Refining a nanobody against a bacterial gamma-glutamylcyclotransferase

The target is a gamma-glutamylcyclotransferase from bacteria, and the sequence used here may be a single domain of the protein. The binding site combines helices, strands and loops, and presents aromatic and aliphatic side chains alongside charged ones. Every structure and outcome described here is computed, not measured.

The target sequence is: MTMDAPLRLFVYGTLKRGFWNHRRFCDGFVSAQDAAVCGRLYEMPSGLPALLVPEESVLAEGSADVREDLQMQEHPGRDPADAFQAATAAAGEWMRVSGEMFTFDDPKPRLRDLDWLEGFQPGEPCFYRRVLVPVETSAGTAAAWTYIIAEEPSRDWRLLRSGAWPEEGGPGGRD

The starting nanobody is: DVQLQASGGGSVQAGGSLRLSCVASQNISTFLQIGWYRQVPGSQRERVALIMYDYAYYAGSVEGRFTISRDNAKNSIYLQMNNLKPEDSAVYYCRALGDGSYWGQGTQVTVSS

Folding the sequences together gives this model.
């Protein structure tokens, strides 16, 4: 009997606890932890965040088959801790991006609704890619799904140097 | 709570055109994404066309034939479907995502050979 693994999701924006999309899309998590990824976090002109990660850290692409996605989550073919370290060593100014990792015991309806929220369709052009990445928590490094921009950020997107969204003292606030 | 009312489906011969409409009960001009999905029995809804922020995305199977648009003054979302194929037969659902996620009730499109 194969153990059913809970879905792991890293969130950095409106899905975080206390933010606009959390209750509808993330209610019912079985665990939540502070977490981080190696990446760059941007604020779009809309005020919403967008994440880019080193391609070296991408362990898998999201698929239409939830069972395949969970198998990749548990058996990504590379040790997540090794992949995290490789990402931090990659060329470019990659930084620590703060967020949360949730686990869910209802992966199929959960991923369906999250993919619909983000406009993700496997195998089709999308604004966001769903990818499996190494995620650092206080308990160690694990593989988790997240949504990253598919293309390089526009020049008018602002890099969030704190690695967190929203930034304390953002537009209208103090530094 | 936003209600979305989809219409414009029907039967048409291959090569024909249809225009789907979706009217929102409230102002949706600031919504982050608007779109059309379709579903055949036994499958999940698949994305057909989506405006996300200022970018339009189309399924590869419809690119060049379908055009998504919006009319903010009428709180409406449209899908112009040209050169229809039997494979386009499905129930089409409009969607709007803003301060909540809203779906229309669906409209049937049937394309005969």
């Amino acid at each position: 009997m194969t153990m059913d693994a809970p879905l792991r999701l890293f969130v950095y924006g409106t899905l975080k606890r206390g933010f606009w999309n959390h209750r509808r899309f993330c209610d019912g998590f079985v665990s939540a932890q502070d977490a981080a990824v190696c990446g760059r976090l941007y604020e779009m002109p809309s005020g919403l965040p967008a994440l880019l990660v080193p391609e070296e850290s991408v362990l898998a692409e999201g698929s239409a088959d939830v069972r395949e996605d969970l198998q990749m989550q548990e058996h990504p073919g590379r040790d997540p801790a090794d992949a995290f370290q490789a990402a931090t060593a990659a060329a470019g100014e990659w930084m620590r991006v703060s967020g949360e990792m949730f686990t869910f015991d209802d992966p199929k309806p959960r991923l369906r609704d999250l993919d619909w929220l983000e406009g993700f369709q496997p195998g089709e052009p999308c604004f966001y890619r769903r990818v499996l990445v190494p995620v650092e928590t206080s308990a160690g490094t694990a593989a988790a799904w997240t949504y990253i921009i598919a293309e390089e950020p526009s020049r008018d997107w602002r890099l969030l140097r704190s690695g967190a969204w929203p930034e304390e003292g953002g537009p209208g606030g103090r530094d | 709570d936003v209600q979305l009312q989809a219409s414009g489906g029907g039967s048409v011969q291959a090569g024909g055109s249809l225009r789907l409409s979706c009217v929102a009960s409230q102002n949706i001009s600031t919504f982050l994404q608007i779109g059309w999905y379709r579903q055949v029995p036994g499958s999940q809804r698949e994305r057909v066309a989506l405006i996300m922020y200022d970018y339009a995305y189309y399924a590869g199977s419809v690119e060049g034939r379908f055009t998504i648009s919006r009319d903010n003054a009428k709180n409406s979302i449209y899908l112009q479907m040209n050169n229809l194929k039997p494979e386009d037969s499905a129930v089409y659902y409009c969607r709007a995502l803003g301060d909540g996620s809203y779906w229309g009730q669906g409209t049937q499109v049937t394309v005969s050979s």

Residues are numbered sequentially along each chain, not by an antibody convention. In the starting model, the nanobody's CDR2 lies against target Phe127 and its neighbors, while CDR3 meets the helix bearing target Trp116 and Leu117. Framework Arg47 of the binder hydrogen bonds to the target backbone at Gly119 and Pro125. Each mutant carries one replacement in the binder and is compared with the current lead, the best design so far, which at first is the starting nanobody.

The first mutant changes Leu97 to Ile in CDR3, where the leucine packs against target Leu117. The replacement is predicted to be harmless but no improvement, and the leucine stays. The nanobody shifts its pose, leaving the isoleucine in faint contact with target Gly119 and Gln121. Because the whole binder moves, this says little about which shape suits the original position.

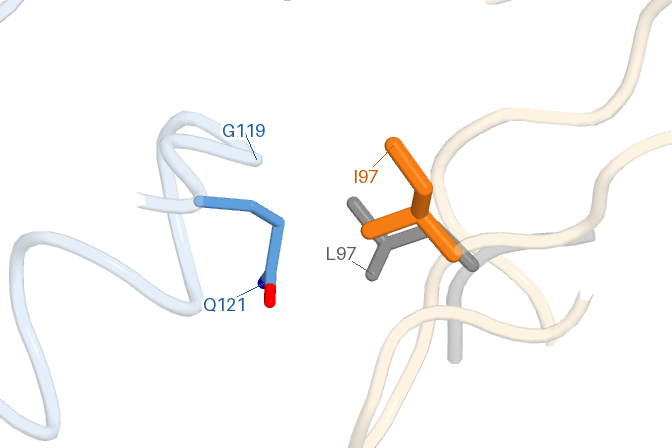
Leu97 to Ile near target Gly119 and Gln121, overlaid in the new pose, with the old side chain gray, the new one orange and target residues blue. Only one of the repeated predictions is pictured each time, with dashes for its possible hydrogen bonds; only those that persist from model to model count as bonds in the text.

In CDR1, Leu32 only grazes target Leu48. Changing Leu32 to Tyr is predicted to impair binding severely, and the replacement is dropped. The calculation finds no reliable pose, so there are no new contacts to inspect. The larger ring may be hard to accommodate in the interface as it stands.

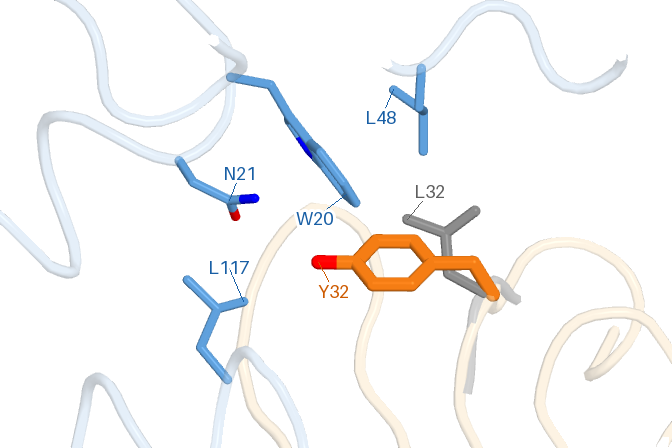
Leu32 to Tyr, overlaid on the earlier pose near target Trp20, Asn21, Leu48 and Leu117.

The next replacement is Tyr58 to Asn, at a CDR2 position that lightly touches target Glu124 and Pro125. Predicted affinity is about the same, and the current lead stands. The asparagine makes only a marginal contact with target Ser154, which suggests that neither side chain contributes much.

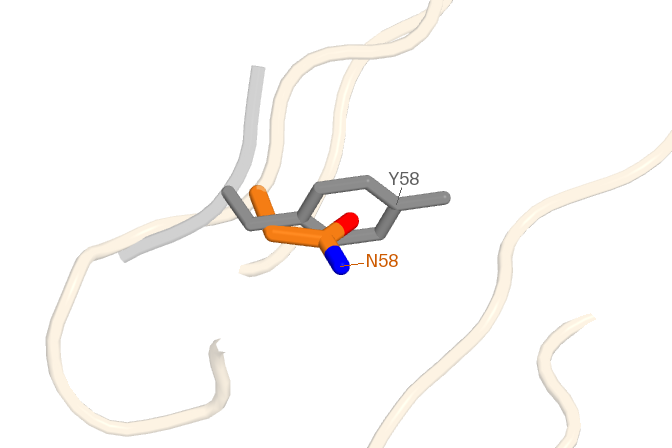
Tyr58 to Asn, overlaid in the new pose, with no target residue close enough to be drawn.

Its neighbor Tyr57 rests against target Pro125, Cys126 and Phe127. With Tyr57 to Glu, the nanobody is far less likely to bind, by the model, and the tyrosine is retained. No dependable pose emerges. An aromatic ring is a good partner for proline and phenylalanine, whereas glutamate probably gives up that packing and brings a charge to a largely nonpolar surface.

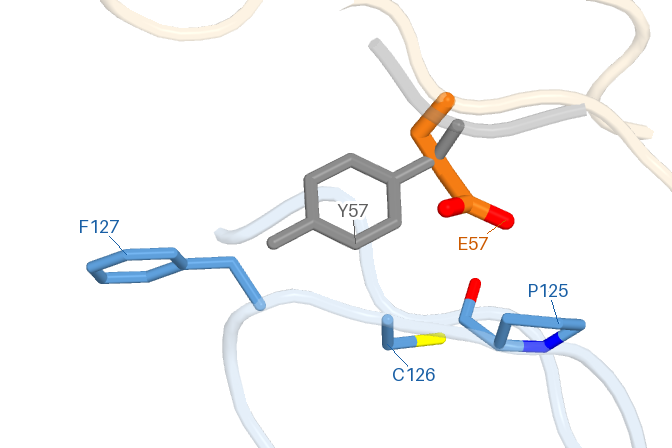
Tyr57 to Glu, overlaid on the earlier pose beside target Pro125, Cys126 and Phe127.

Also in CDR2, Tyr53 lies against target Met44, Leu48 and Phe127. The mutant Tyr53 to Ile is strongly disfavored by the calculation and is set aside. It cannot be placed on the target with confidence. Isoleucine is hydrophobic, but it is shorter than tyrosine and presumably cannot span this patch as a flat ring does.

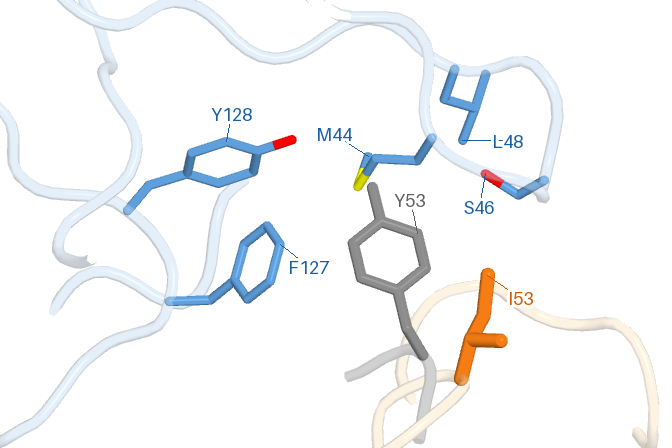
Tyr53 to Ile, overlaid on the earlier pose among target Met44, Ser46, Leu48, Phe127 and Tyr128.

Arg95 of CDR3 packs against target Trp116 and hydrogen bonds to its backbone. Changing Arg95 to Ser is predicted to improve binding, and this mutant becomes the current lead. The serine itself hardly reaches the tryptophan, but binder Leu97 and Ser101 now pack against it, and Ser101 gains a hydrogen bond to target Arg24. Removing the long arginine apparently lets the rest of CDR3 settle onto the target. A residue can thus make good contacts of its own while hindering those of its neighbors.

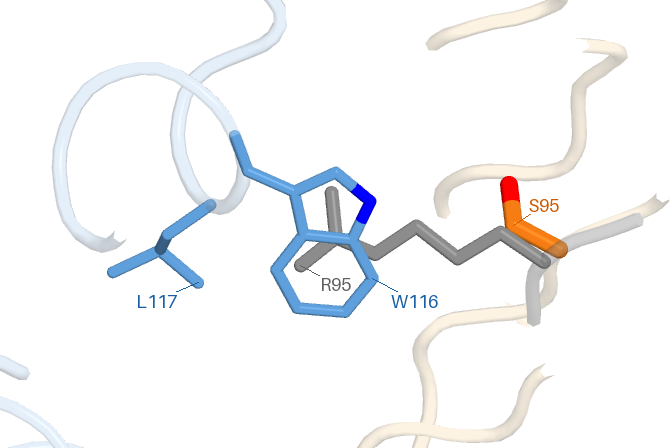
Arg95 to Ser, with target Trp116 and Leu117.

The next mutant changes Tyr55 to Leu, at another CDR2 position in contact with target Phe127. The calculation is indifferent to it, so the tyrosine remains. Leucine still packs against Phe127, suggesting that a nonpolar side chain is enough here. Elsewhere, binder Gln33 moves its hydrogen bond from the backbone of target Leu117 to that of Trp116, and binder Tyr53 loses a hydrogen bond to target Tyr128.

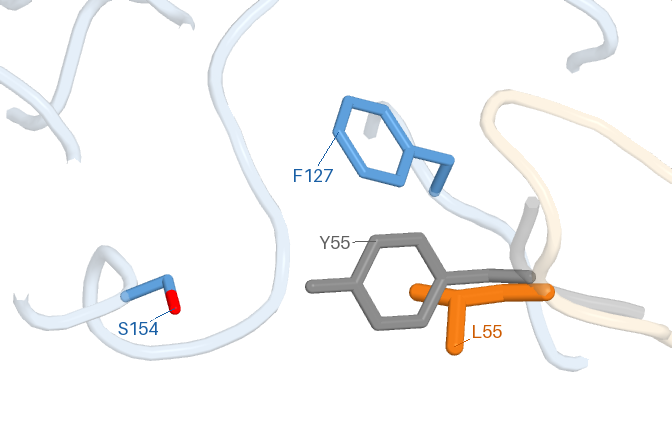
Tyr55 to Leu, with target Phe127 and Ser154.

The newly introduced Ser95 just brushes target Trp116. Changing Ser95 to Thr leaves predicted affinity essentially unchanged, and serine is kept. Threonine touches the tryptophan just as lightly, while binder Gln33 gains a hydrogen bond to the Trp116 backbone. There seems to be room for the extra methyl group, but no reward for it.

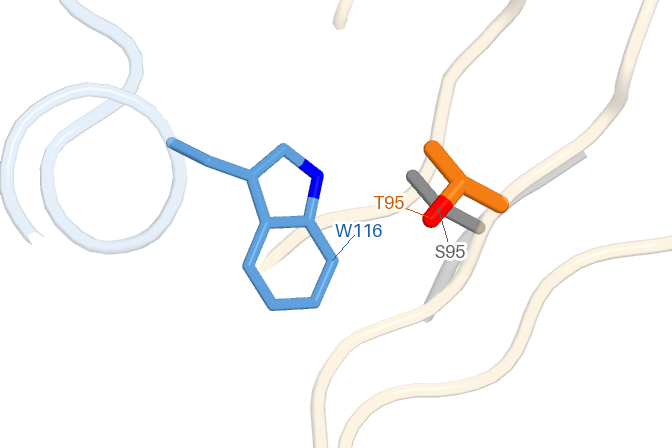
Ser95 to Thr, with target Trp116.

Farther along CDR3, Asp99 makes only slight contact with target Trp20. The replacement Asp99 to Leu is predicted to be very harmful and is not adopted. The mutant has no trustworthy pose, and so small an original contact does not explain the loss. The aspartate may help shape the loop, or may be better suited to an exposed position.

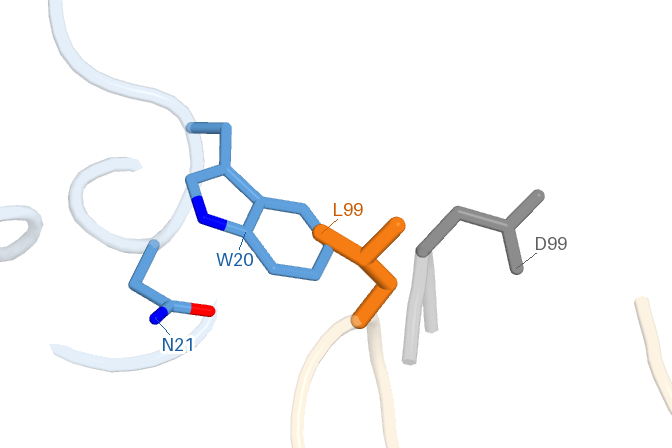
Asp99 to Leu, overlaid on the earlier pose near target Trp20 and Asn21.

In the current lead, Leu32 packs against target Leu48, and the next mutant again changes Leu32 to Tyr. This time predicted affinity is much higher, and the mutant becomes the current lead. The tyrosine keeps the contact with Leu48. Binder Ser95 now packs against target Trp116 and binder Gln33 hydrogen bonds to that residue's backbone, although the bond from binder Tyr53 to target Tyr128 is lost. The only sequence difference from the earlier attempt is serine in place of arginine at position 95, so the ring probably fits only once that bulk is gone. The value of a replacement can depend on the rest of the binder.

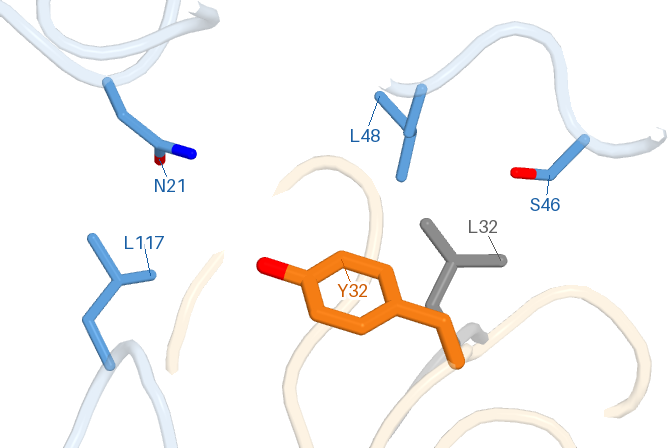
Leu32 to Tyr, with target Asn21, Ser46, Leu48 and Leu117.

With Ser95 now lying against target Trp116, the next replacement is Ser95 to Gly. It is predicted to impair binding greatly, and serine stays. Glycine makes no stable contact with the target, and a new hydrogen bond from binder Tyr37 to Trp116 does not compensate. Taken with arginine and threonine, this suggests that the position needs a small side chain, and that having none leaves a gap or makes the backbone too flexible.

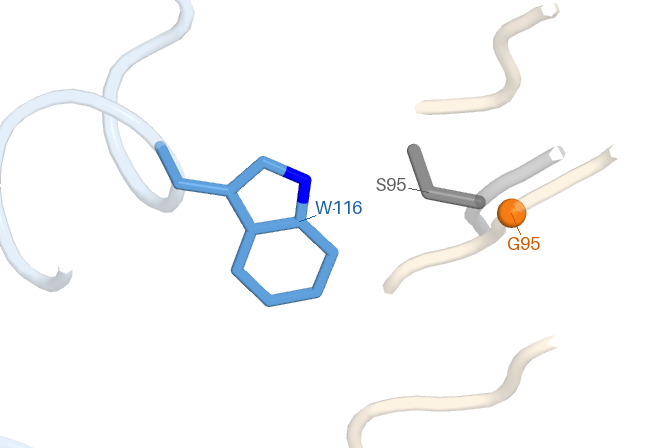
Ser95 to Gly, with target Trp116.

Ala59 of CDR2 sits at the margin of the interface, grazing target Glu124. Changing Ala59 to Ser is predicted to be neutral, and the current lead is unchanged. The serine touches Glu124 no more closely, so its hydroxyl appears to add nothing useful.

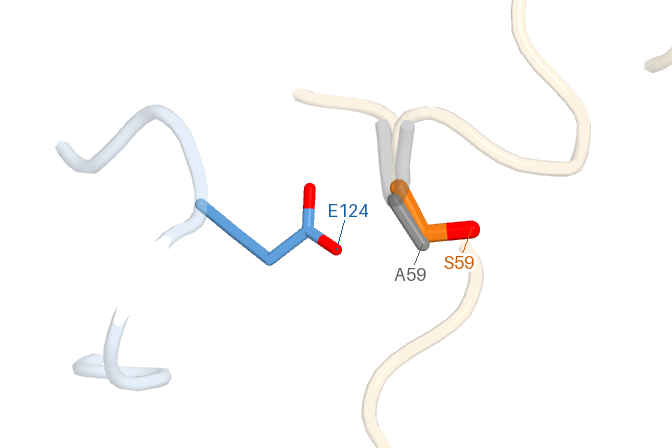
Ala59 to Ser, with target Glu124.

Leu50 of CDR2 packs against target Gly119. For the mutant Leu50 to Ala, predicted affinity is much lower, and the leucine is kept. Alanine has no lasting contact with the target, and binder Ser95 also loses its packing against target Trp116. Since glycine offers no side chain, the binder probably has to supply the bulk that fills this space.

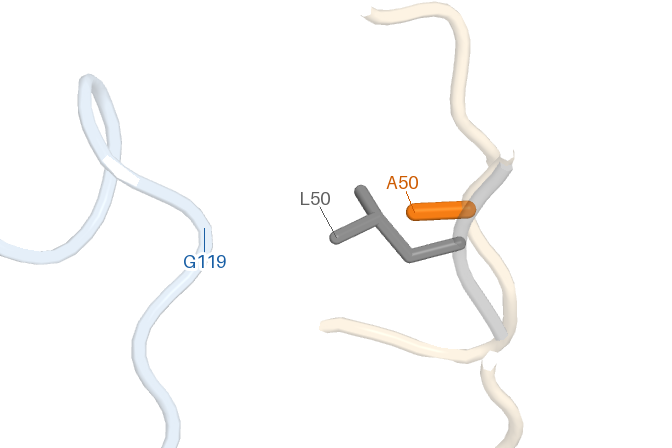
Leu50 to Ala, with target Gly119.

Leu97 now contacts both Trp116 and Leu117 of the target, and Leu97 to Ile is tested in this setting. The replacement is predicted to be helpful and joins the current lead. Isoleucine keeps both contacts. Binder Ser95 gains a hydrogen bond to Trp116, while binder Gln33 loses its bond to that residue's backbone. The change in shape, which brought no benefit in the starting design, may suit the interface now that Ser95 and Tyr32 are present.

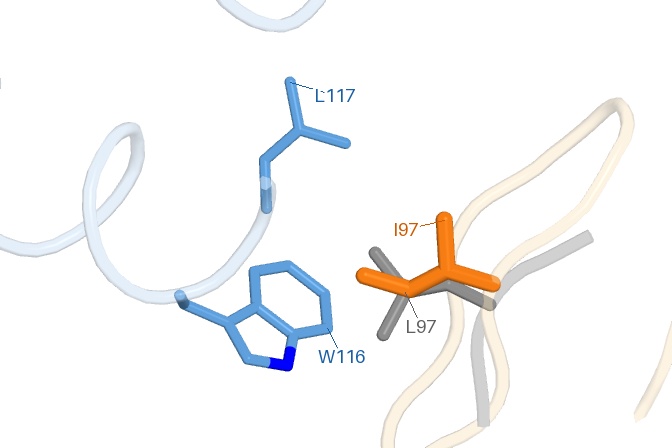
Leu97 to Ile, with target Trp116 and Leu117.

The next mutant changes Asp99 to Met, where the aspartate still only skims target Trp20. It is much less likely to bind, by the model, and is discarded. Once more there is no reliable pose to examine. Leucine and methionine differ in shape and flexibility yet fare alike, which points to a need for the aspartate's small size or polarity, though the contacts do not show why.

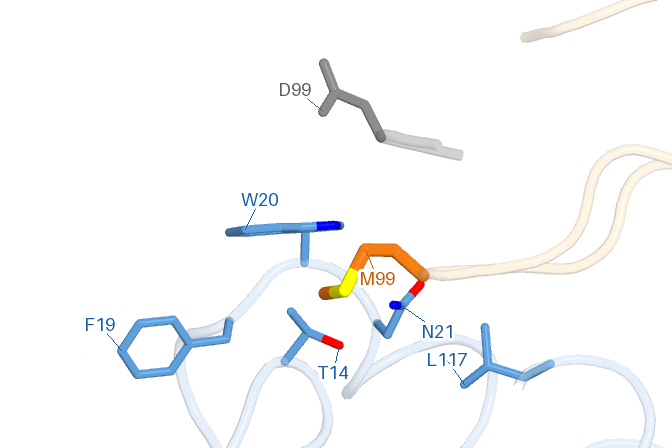
Asp99 to Met, overlaid on the earlier pose near target Thr14, Phe19, Trp20, Asn21 and Leu117.

Ser101 of CDR3 hydrogen bonds to target Arg24 through both its backbone and its side chain, and packs against target Phe25 and Trp116. Changing Ser101 to Gly makes little difference to predicted affinity, and serine is retained. Glycine preserves only the backbone bond to Arg24, while binder Gln33 regains its bond to the Trp116 backbone. Either the serine side chain contributes little, or the gain elsewhere offsets its loss.

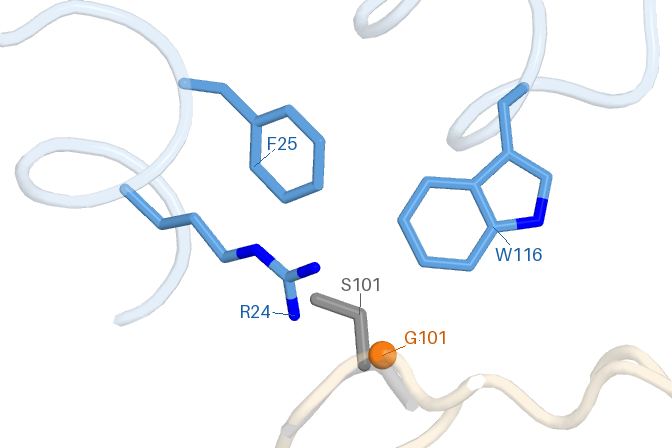
Ser101 to Gly, with target Arg24, Phe25 and Trp116.

Another mutant changes Tyr53 to Gly, removing the side chain that covers target Met44, Leu48 and Phe127. The replacement is predicted to be severely harmful, and the tyrosine stays. The calculation cannot settle on a pose. Together with the isoleucine result, this suggests that the patch calls for a large aromatic side chain.

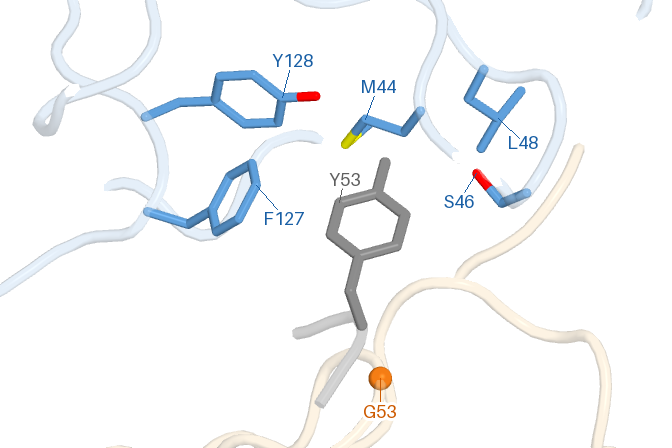
Tyr53 to Gly, overlaid on the earlier pose among target Met44, Ser46, Leu48, Phe127 and Tyr128.

The best design overall combines Arg95 to Ser, Leu32 to Tyr and Leu97 to Ile. The calculation strongly favors it over the starting nanobody and models its interface with confidence.

Its sequence is: DVQLQASGGGSVQAGGSLRLSCVASQNISTFYQIGWYRQVPGSQRERVALIMYDYAYYAGSVEGRFTISRDNAKNSIYLQMNNLKPEDSAVYYCSAIGDGSYWGQGTQVTVSS

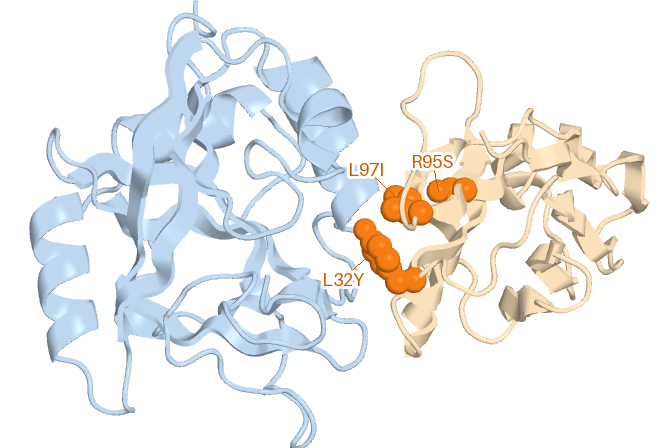
The whole final complex, with the target pale blue, the binder pale orange and the side chains that differ from the start as orange spheres.

The predictions favor a binder that covers two mainly nonpolar regions of this target. Around target Phe127, Met44, Leu48 and Pro125, they favor tyrosines at binder positions 53 and 57, supported by Met52, with either tyrosine or leucine at 55. Around target Trp116 and Leu117, they favor a small hydroxyl-bearing residue at binder position 95 and isoleucine at 97, with framework Tyr37 and Trp103 also lying against the tryptophan. Tyrosine at binder position 32 is favored against target Leu48, but only with Ser95 in place of the arginine. Binder Leu50 supplies bulk over target Gly119. The backbone hydrogen bonds made by binder Gln33 and Arg47 persist in the final model, although neither residue is varied.

Binder positions 58, 59 and 101 tolerate the replacements tried. The predictions argue against shrinking Tyr53 or Leu50, putting an acidic residue at 57, using arginine or glycine at 95, and exchanging Asp99 for a hydrophobic residue, however little it appears to touch the target.